User: The target is a DUF3144 domain-containing protein from Gammaproteobacteria, possibly just one domain of it.

Target sequence: MTDKPNRDEQILNMVDQFVAVANRLKDEGNHTDLVNTAFMLASAQYATFLAVGNTGYLKESGVRKVAKAYEQNLQLLQNLKKAQHNPEGKD

Starting binder: PGPLARELSEAVASGDPEALREASASILYVFFLVEDDPESQELWRLWDAAFGGEYDRAAARVLLERLHELAVEHYIMDFDYSL

The two are predicted to dock like this:
């Protein structure tokens, strides 16, 4: 019945695949700051493409919404890491 | 037009509730996922009214009109939204 991964599992599997690509680029001799900059720009480029295709652009308010979504995801990751460090939730 | 706008226009043309549900949710997940953003909150409530139980065509029309307004305003994302 549930032999397909749920949405969160599918997302995390793809996150692992993206990080593996980043690690391979680093192992090929690229500095980590260059790899991370490219990673962030690729995400921005894909989001823009999804909205307006190859030739369009977002309005400033749209850029801010997408940036807030990244901030939210980054904060969720910090919360998960804090929970792993302090599983009793005292912090 | 981008692929998400194209997919939603196709879903509207077909009138298929599952295609509408999937295409509209895709836009919300990419562009309106910020939990403390009132517009994101509004769109997810409208989505839930249309698709959270049995399909509600009138609620779907309300969702699509509002989504179109906000998608154009922030993302220059235009699509056919007439059910």
């Amino acid at each position: 019945m549930t032999d397909k991964p749920n949405r969160d599992e599918q997302i995390l599997n793809m996150v692992d695949q993206f990080v593996a690509v980043a690690n391979r680029l680093k192992d090929e001799g690229n500095h980590t700051d260059l790899v991370n900059t490219a990673f962030m720009l690729a995400s921005a480029q894909y989001a823009t493409f999804l909205a307006v295709g190859n030739t369009g652009y977002l309005k400033e308010s749209g850029v801010r919404k997408v940036a807030k979504a990244y901030e939210q995801n980054l904060q969720l990751l910090q919360n998960l890491k804090k929970a792993q460090h302090n599983p009793e939730g005292k912090d | 037009p981008g692929p998400l706008a194209r997919e939603l226009s196709e879903a509207v043309a077909s009138g298929d509730p599952e295609a509408l549900r999937e295409a509209s949710a895709s836009i919300l997940y990419v562009f309106f996922l910020v939990e403390d953003d009132p517009e994101s909150q509004e769109l997810w409530r409208l989505w839930d009214a249309a698709f959270g139980g049995e399909y509600d065509r009138a609620a779907a029309r309300v969702l699509l009109e509002r989504l179109h307004e906000l998608a154009v305003e922030h993302y220059i994302m235009d699509f056919d939204y007439s059910l």

What is the site like?

Reply: It is mostly helical. The target's F49, L50, A51, V66 and A69 offer nonpolar surface, K65 and K68 bring positive charge, and S61 and Q72 can hydrogen bond. A loop carries its Y57, L58 and K59. Every structure and effect here is computed from a predicted complex rather than measured.

User: How would you classify changing the binder's D to H at position 37: enhancing, neutral or detrimental?

Reply: Strongly detrimental, by prediction. D37 forms a salt bridge with the target's K65, whereas with histidine the binder cannot be placed reliably at all. Losing the negative charge beside that lysine is a plausible cause.

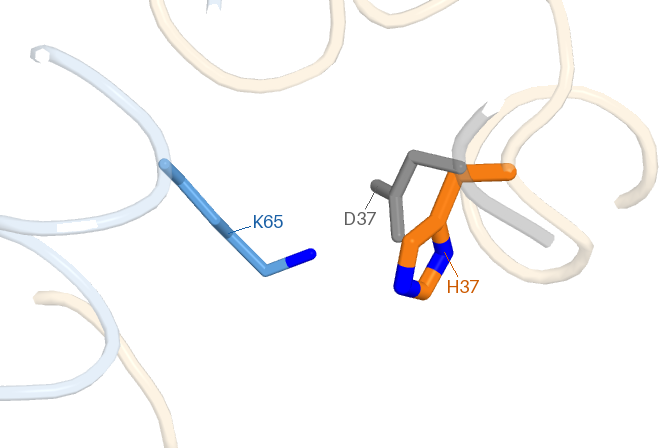
D to H at position 37 near K65, with the old side chain gray, the new one orange and target residues blue. Each close-up shows one of several predicted models, with close polar atoms joined by dashes; a bond that most other predictions lack is treated as absent in the text.

User: Does I to G at position 76 make a weaker or stronger partner?

Reply: Stronger, the prediction suggests. I76 rests against the target's Y57 and K59, while glycine only grazes V52 and K59. Fewer contacts don't explain a gain, though a flexible glycine may let this binder loop settle more comfortably. This variant becomes the parent sequence.

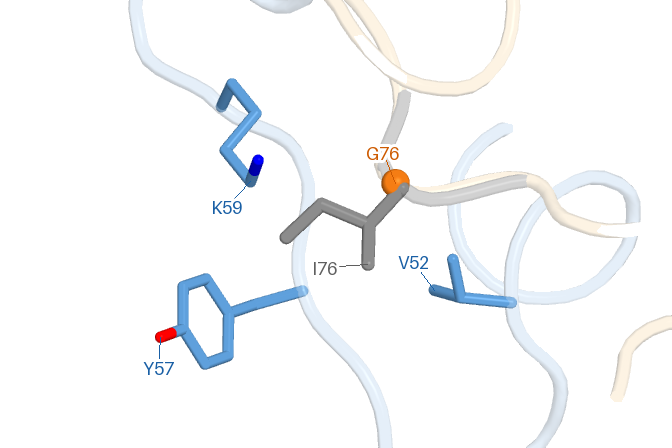
I to G at position 76, with the target's V52, Y57 and K59.

User: Is the interaction likely to be reinforced by F to V at position 31, E to P at 35, D to E at 37 and E to T at 73?

Reply: No, it is predicted to be badly undermined. F31 covers the target's L50, A51 and V66, which the smaller valine largely gives up. Proline loses the backbone hydrogen bond from position 35 to the target's Q72. E37 keeps the salt bridge and T73 stays peripheral, so I suspect the first two changes, but neither is isolated.

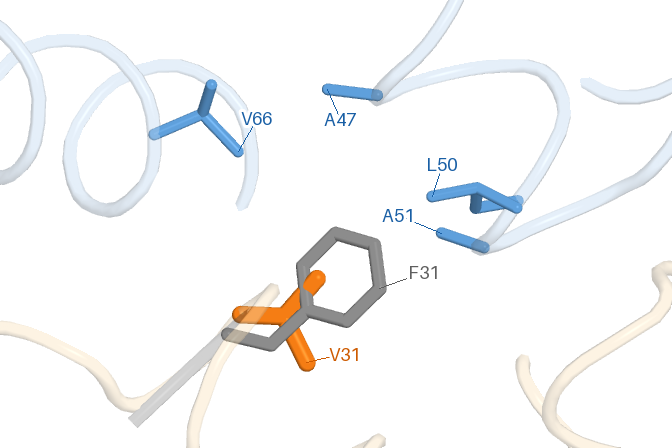
F to V at position 31, with the target's A47, L50, A51 and V66.

User: Would I regret ordering V to I at position 72, binding-wise?

Reply: Not really; predicted binding is about the same. Either side chain only skims the target's K59, so the extra carbon seems to find nothing useful. The parent sequence stays.

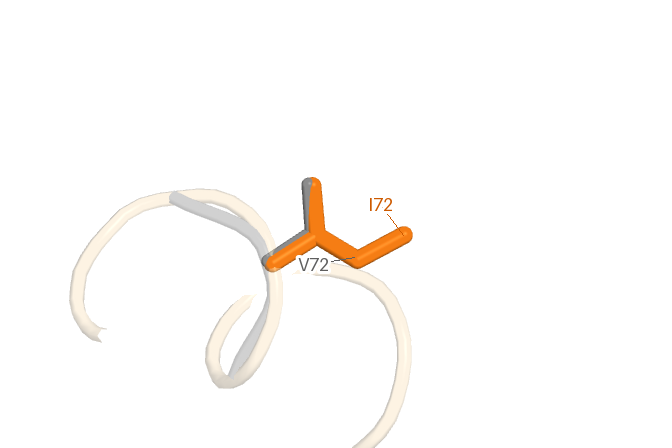
V to I at position 72, with no target residue near enough to draw.

User: Any binding penalty from L to H at position 33, V to S at 34, Y to S at 75 and G to V at 76?

Reply: Yes, a predicted penalty. H33 gains a hydrogen bond to the target's N73, and V76 a backbone one to its Y57. However, S34 lets go of the target's A69, and S75 loses the tyrosine's fit against its L58, G62 and K65. The lost packing may outweigh the new bonds, though the changes can't be judged separately.

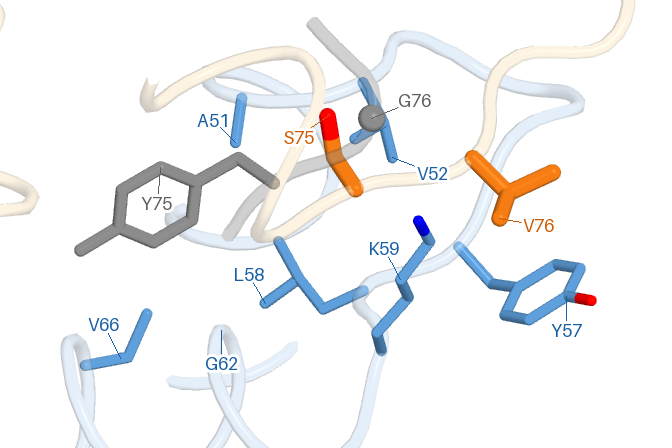
Y to S at position 75 and G to V at 76, with target residues including Y57, L58, K59 and G62.

User: Is L to G at position 4 enhancing, neutral or detrimental?

Reply: Detrimental in the prediction. L4 lies against the target's L50, which glycine hardly reaches, and the binder's F31 and Y75 also lose some packing. The leucine probably helps bury this nonpolar patch, and glycine may loosen the first helix too.

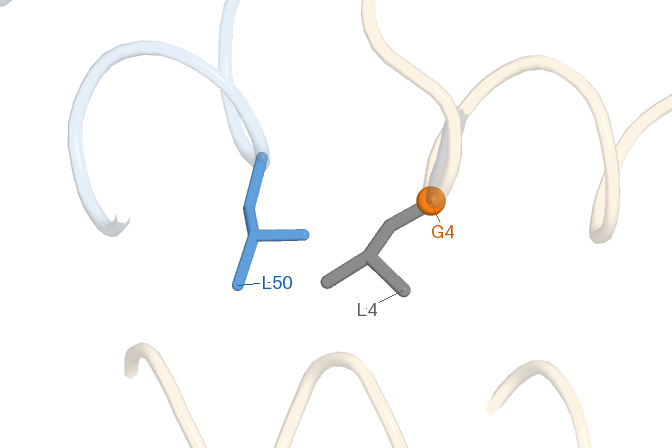
L to G at position 4, with the target's L50.

User: Weaker or stronger with V to G at position 30, F to L at 31, E to F at 35 and E to K at 39?

Reply: Much weaker, as modelled, with no dependable arrangement of the complex. In the parent sequence, V30 and F31 cover the target's L50, E35 bonds to its Q72, and E39 pairs with its K65. Reduced packing and a reversed charge could both hurt, but the blame can't be apportioned.

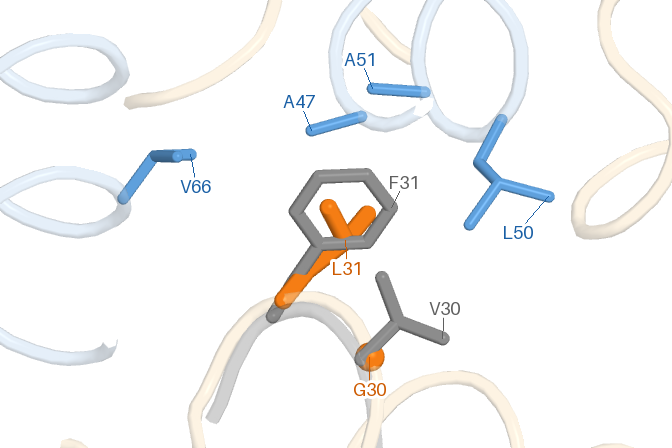
F to L at position 31 and V to G at 30, with the target's A47, L50, A51 and V66.

User: Should P to K at position 3 reinforce the interaction?

Reply: No, the prediction has it undermined. Proline sits against the target's F49 and L50. Lysine keeps L50 and adds a backbone hydrogen bond to it, but loses F49. A compact nonpolar ring seems to suit this spot better than a flexible, charged chain.

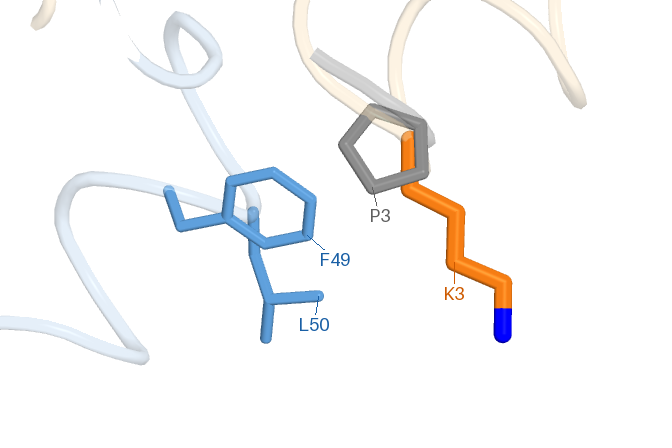
P to K at position 3, with the target's F49 and L50.

User: Is V to G at position 72 an order I'd regret?

Reply: Not especially; computed binding hardly moves. Glycine keeps the same faint contact with the target's K59, suggesting the valine side chain contributes little. The change isn't kept.

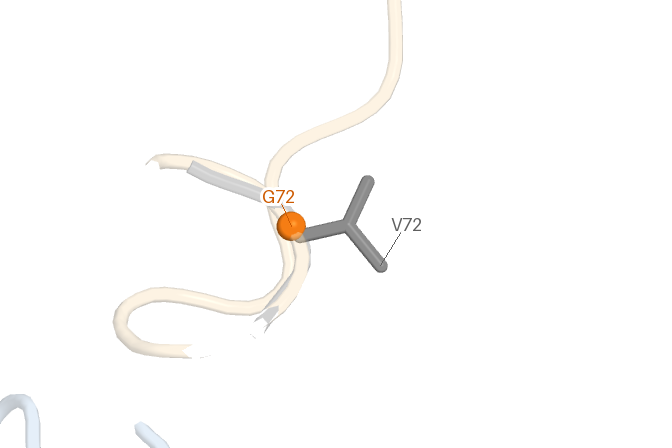
V to G at position 72, with no target residue within drawing range.

User: Is there a penalty for P to F at position 1, L to M at 4, E to L at 35 and G to K at 76?

Reply: Yes, a heavy predicted one, and the binder's placement becomes uncertain. The changes affect L4's contact with the target's L50, E35's bond to its Q72, and two lightly touching positions near its V52. Without a trustworthy structure, the cause stays open.

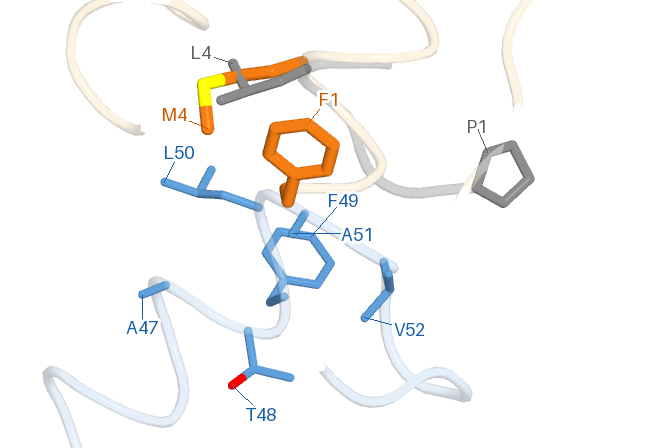
L to M at position 4 and P to F at 1, overlaid on the parent sequence's pose, with target residues including F49, L50 and V52.

User: How would you class Y to V at position 29?

Reply: As detrimental to predicted affinity. Y29 leans on the target's R7, which valine scarcely meets. Aromatic rings stack well against arginine, and the short side chain presumably lacks both the reach and the flat face.

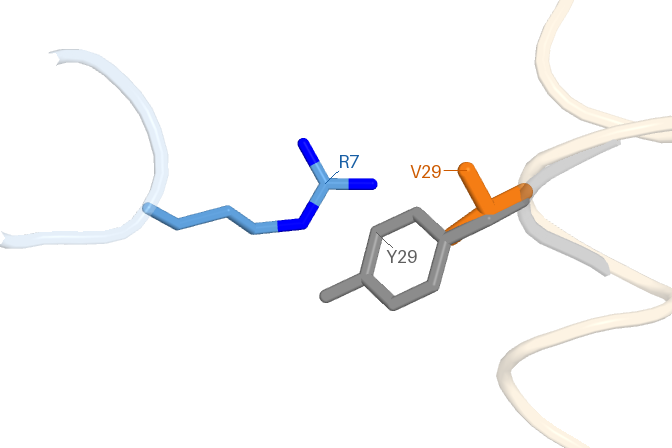
Y to V at position 29, with the target's R7.

User: Is the variant with S to D at position 40 a weaker or stronger partner?

Reply: Stronger, according to the prediction. Serine has no lasting contact with the target, but aspartate forms a salt bridge with its K65, replacing the one from the binder's E39. The binder's F32, L33 and E35 also gain packing. Position 40 may simply present the charge at a better angle. This is the new parent sequence.

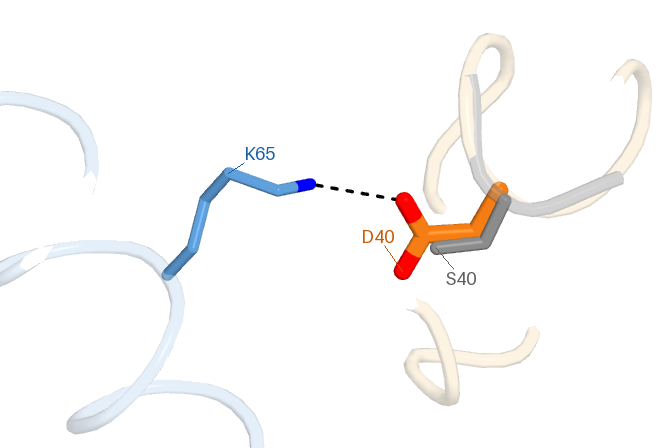
S to D at position 40, with the target's K65.

User: Is V to H at position 72 likely to reinforce things?

Reply: No, predicted binding is left much as it is. A backbone hydrogen bond to the target's K59 replaces the glancing contact, without evident benefit. The position appears tolerant, and valine stays.

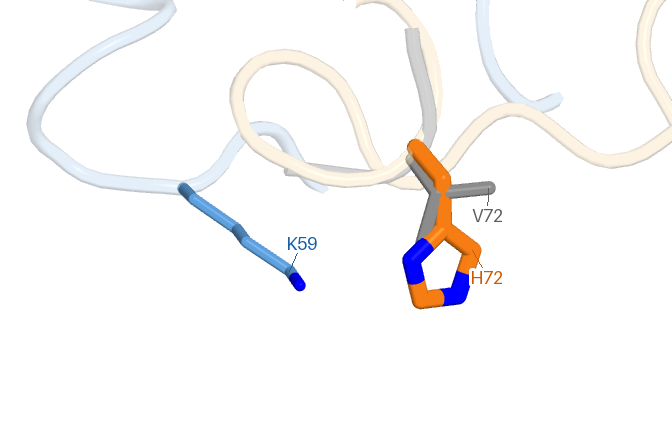
V to H at position 72, with the target's K59.

User: Would I be sorry to order E to P at position 54?

Reply: Not really; binding is expected to stay about level. Neither residue engages the target, and this binder loop apparently accommodates proline. The parent sequence is unchanged.

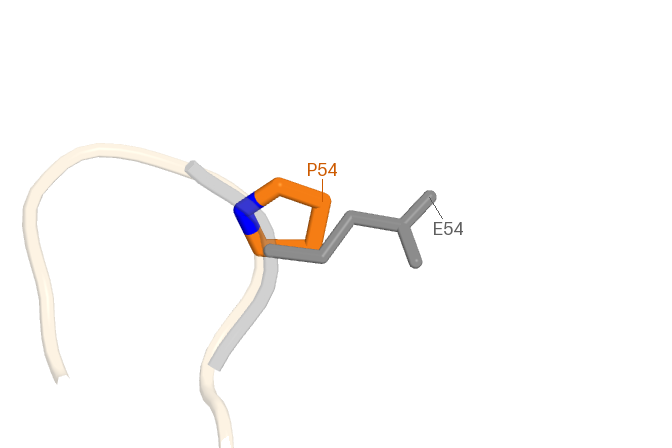
E to P at position 54, with no target residue close enough to show.

User: Any cost from F to Y at position 31, V to W at 34, H to Q at 74 and Y to H at 75?

Reply: Yes, a large predicted cost, and no credible bound structure emerges. All four original residues touch the target, with H74 hydrogen bonding to its S61 and G62. Added polarity at 31, bulk at 34 or a poorer fit at 74 and 75 could each contribute.

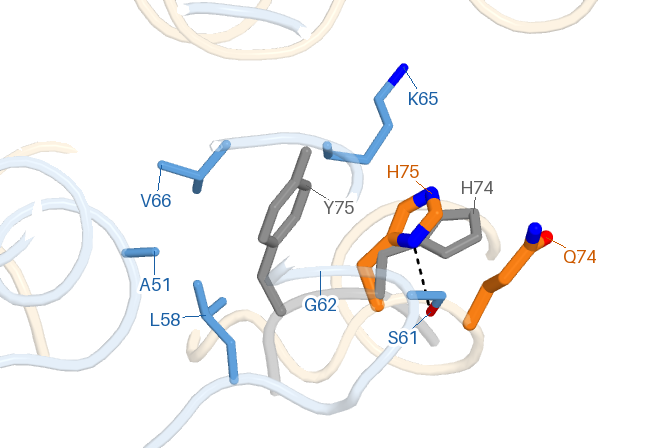
Y to H at position 75 and H to Q at 74, with target residues including L58, S61, G62 and K65.

User: Enhancing, neutral or detrimental: E to Y at position 35?

Reply: Detrimental, as computed. Tyrosine keeps both the backbone hydrogen bond and the packing with the target's Q72. The binder's L33 loses its bond to that glutamine, while V34 and D36 gain contacts with it. These shifts don't clearly explain the drop; losing negative charge near a lysine-rich surface might.

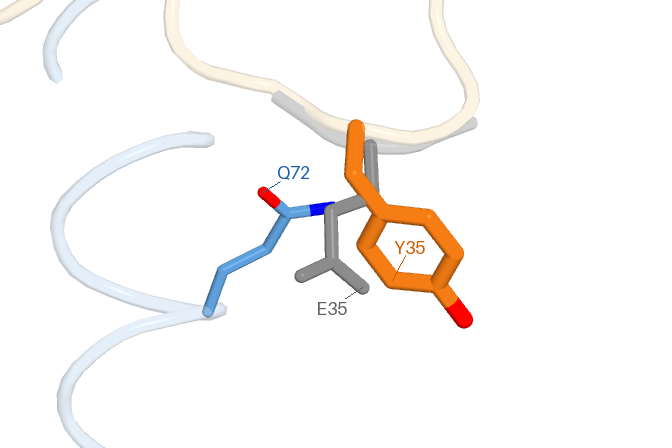
E to Y at position 35, with the target's Q72.

User: Do A to R at position 25, L to A at 33, V to L at 34 and L to F at 63 give a weaker or stronger partner?

Reply: A stronger one, by prediction. L34 keeps valine's contacts with the target's K68 and A69 and also reaches K65. A33 gives up the target's A69 but retains the backbone bond to its Q72. Positions 25 and 63 make no consistent contact before or after. Leucine's longer reach is a reasonable but unproven explanation, and all four changes enter the parent sequence.

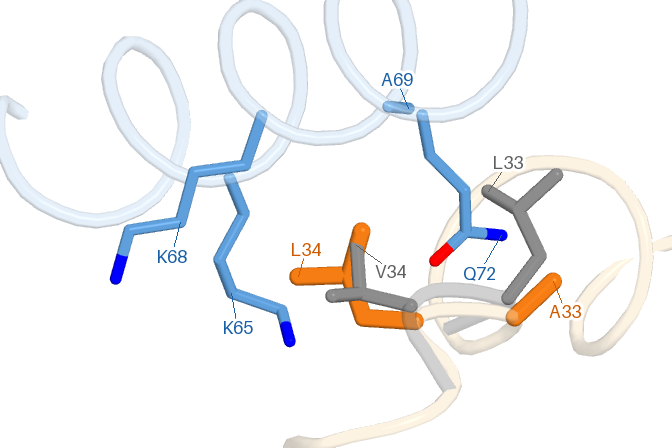
V to L at position 34 and L to A at 33, with the target's K65, K68, A69 and Q72.

User: Would Y to W at position 75 reinforce the interaction?

Reply: No, it is expected to undermine it severely. Tryptophan keeps tyrosine's contacts with the target's L58, G62 and K65 and extends to V66, but the binder's F31 loses V66. The larger ring may be crowding its neighbor out of place.

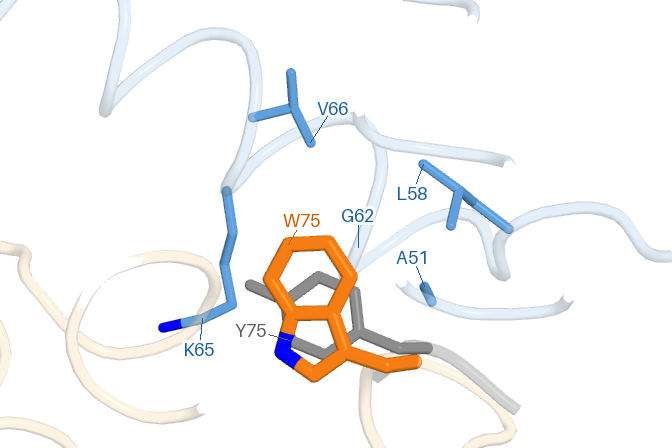
Y to W at position 75, with the target's A51, L58, G62, K65 and V66.

User: Would I regret V to N at position 30, F to Q at 31, E to Q at 35 and Y to Q at 75?

Reply: Probably; predicted binding gets far worse. N30 and Q31 only brush the target's nonpolar patch, and Q75 holds its L58 but not G62 or K65. Q35 keeps its backbone bond to the target's Q72, while the binder's A33 loses its own. Polar amides are likely poor substitutes for hydrophobic packing, though no single change can be blamed.

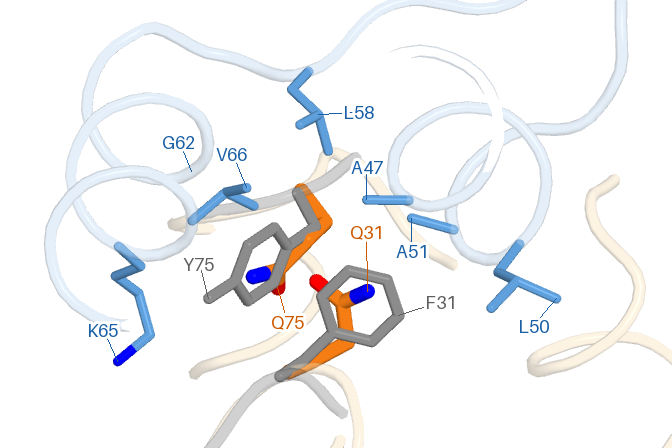
Y to Q at position 75 and F to Q at 31, with target residues including L50, A51, L58 and V66.

User: Which design comes out best overall?

Reply: The one carrying R25, A33, L34, D40, F63 and G76. It is predicted to bind far better than the start, with a confidently modelled interface.

Its sequence: PGPLARELSEAVASGDPEALREASRSILYVFFALEDDPEDQELWRLWDAAFGGEYDRAAARVFLERLHELAVEHYGMDFDYSL

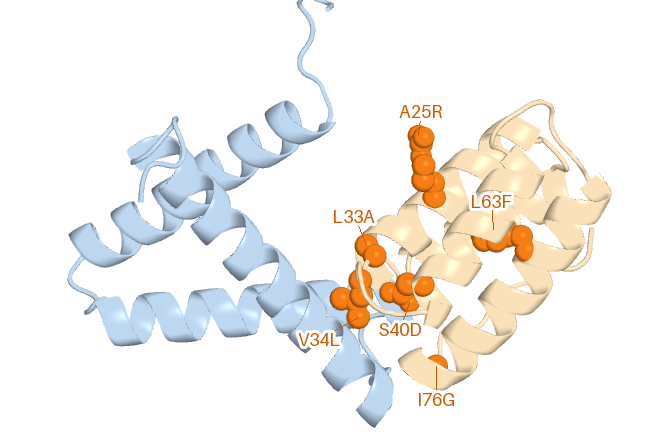
The final complex, with the target pale blue, the binder pale orange and side chains that differ from the start as orange spheres.

User: So what does this target want from a binder?

Reply: The predictions favor nonpolar cover for the target's F49, L50, A51 and V66, supplied by the binder's P3, L4, V30 and F31. They also favor aspartates at binder positions 37 and 40 facing the target's K65, and tyrosine at 29 against its R7. The binder's Y75 fits along the target's L58, G62 and K65, with H74 hydrogen bonding alongside and glycine preferred to isoleucine at 76. The binder's loop from 33 to 35 offers backbone bonds to the target's Q72, with leucine at 34 and glutamate at 35. Support for binder positions 30, 31, 33, 34 and 74 comes only from combined changes, while 54 and 72 tolerate the replacements tried.

The predictions argue against shrinking the nonpolar contacts at 4 and 29, putting polar side chains over the target's L50, removing the charge at 37, or enlarging Y75 to tryptophan.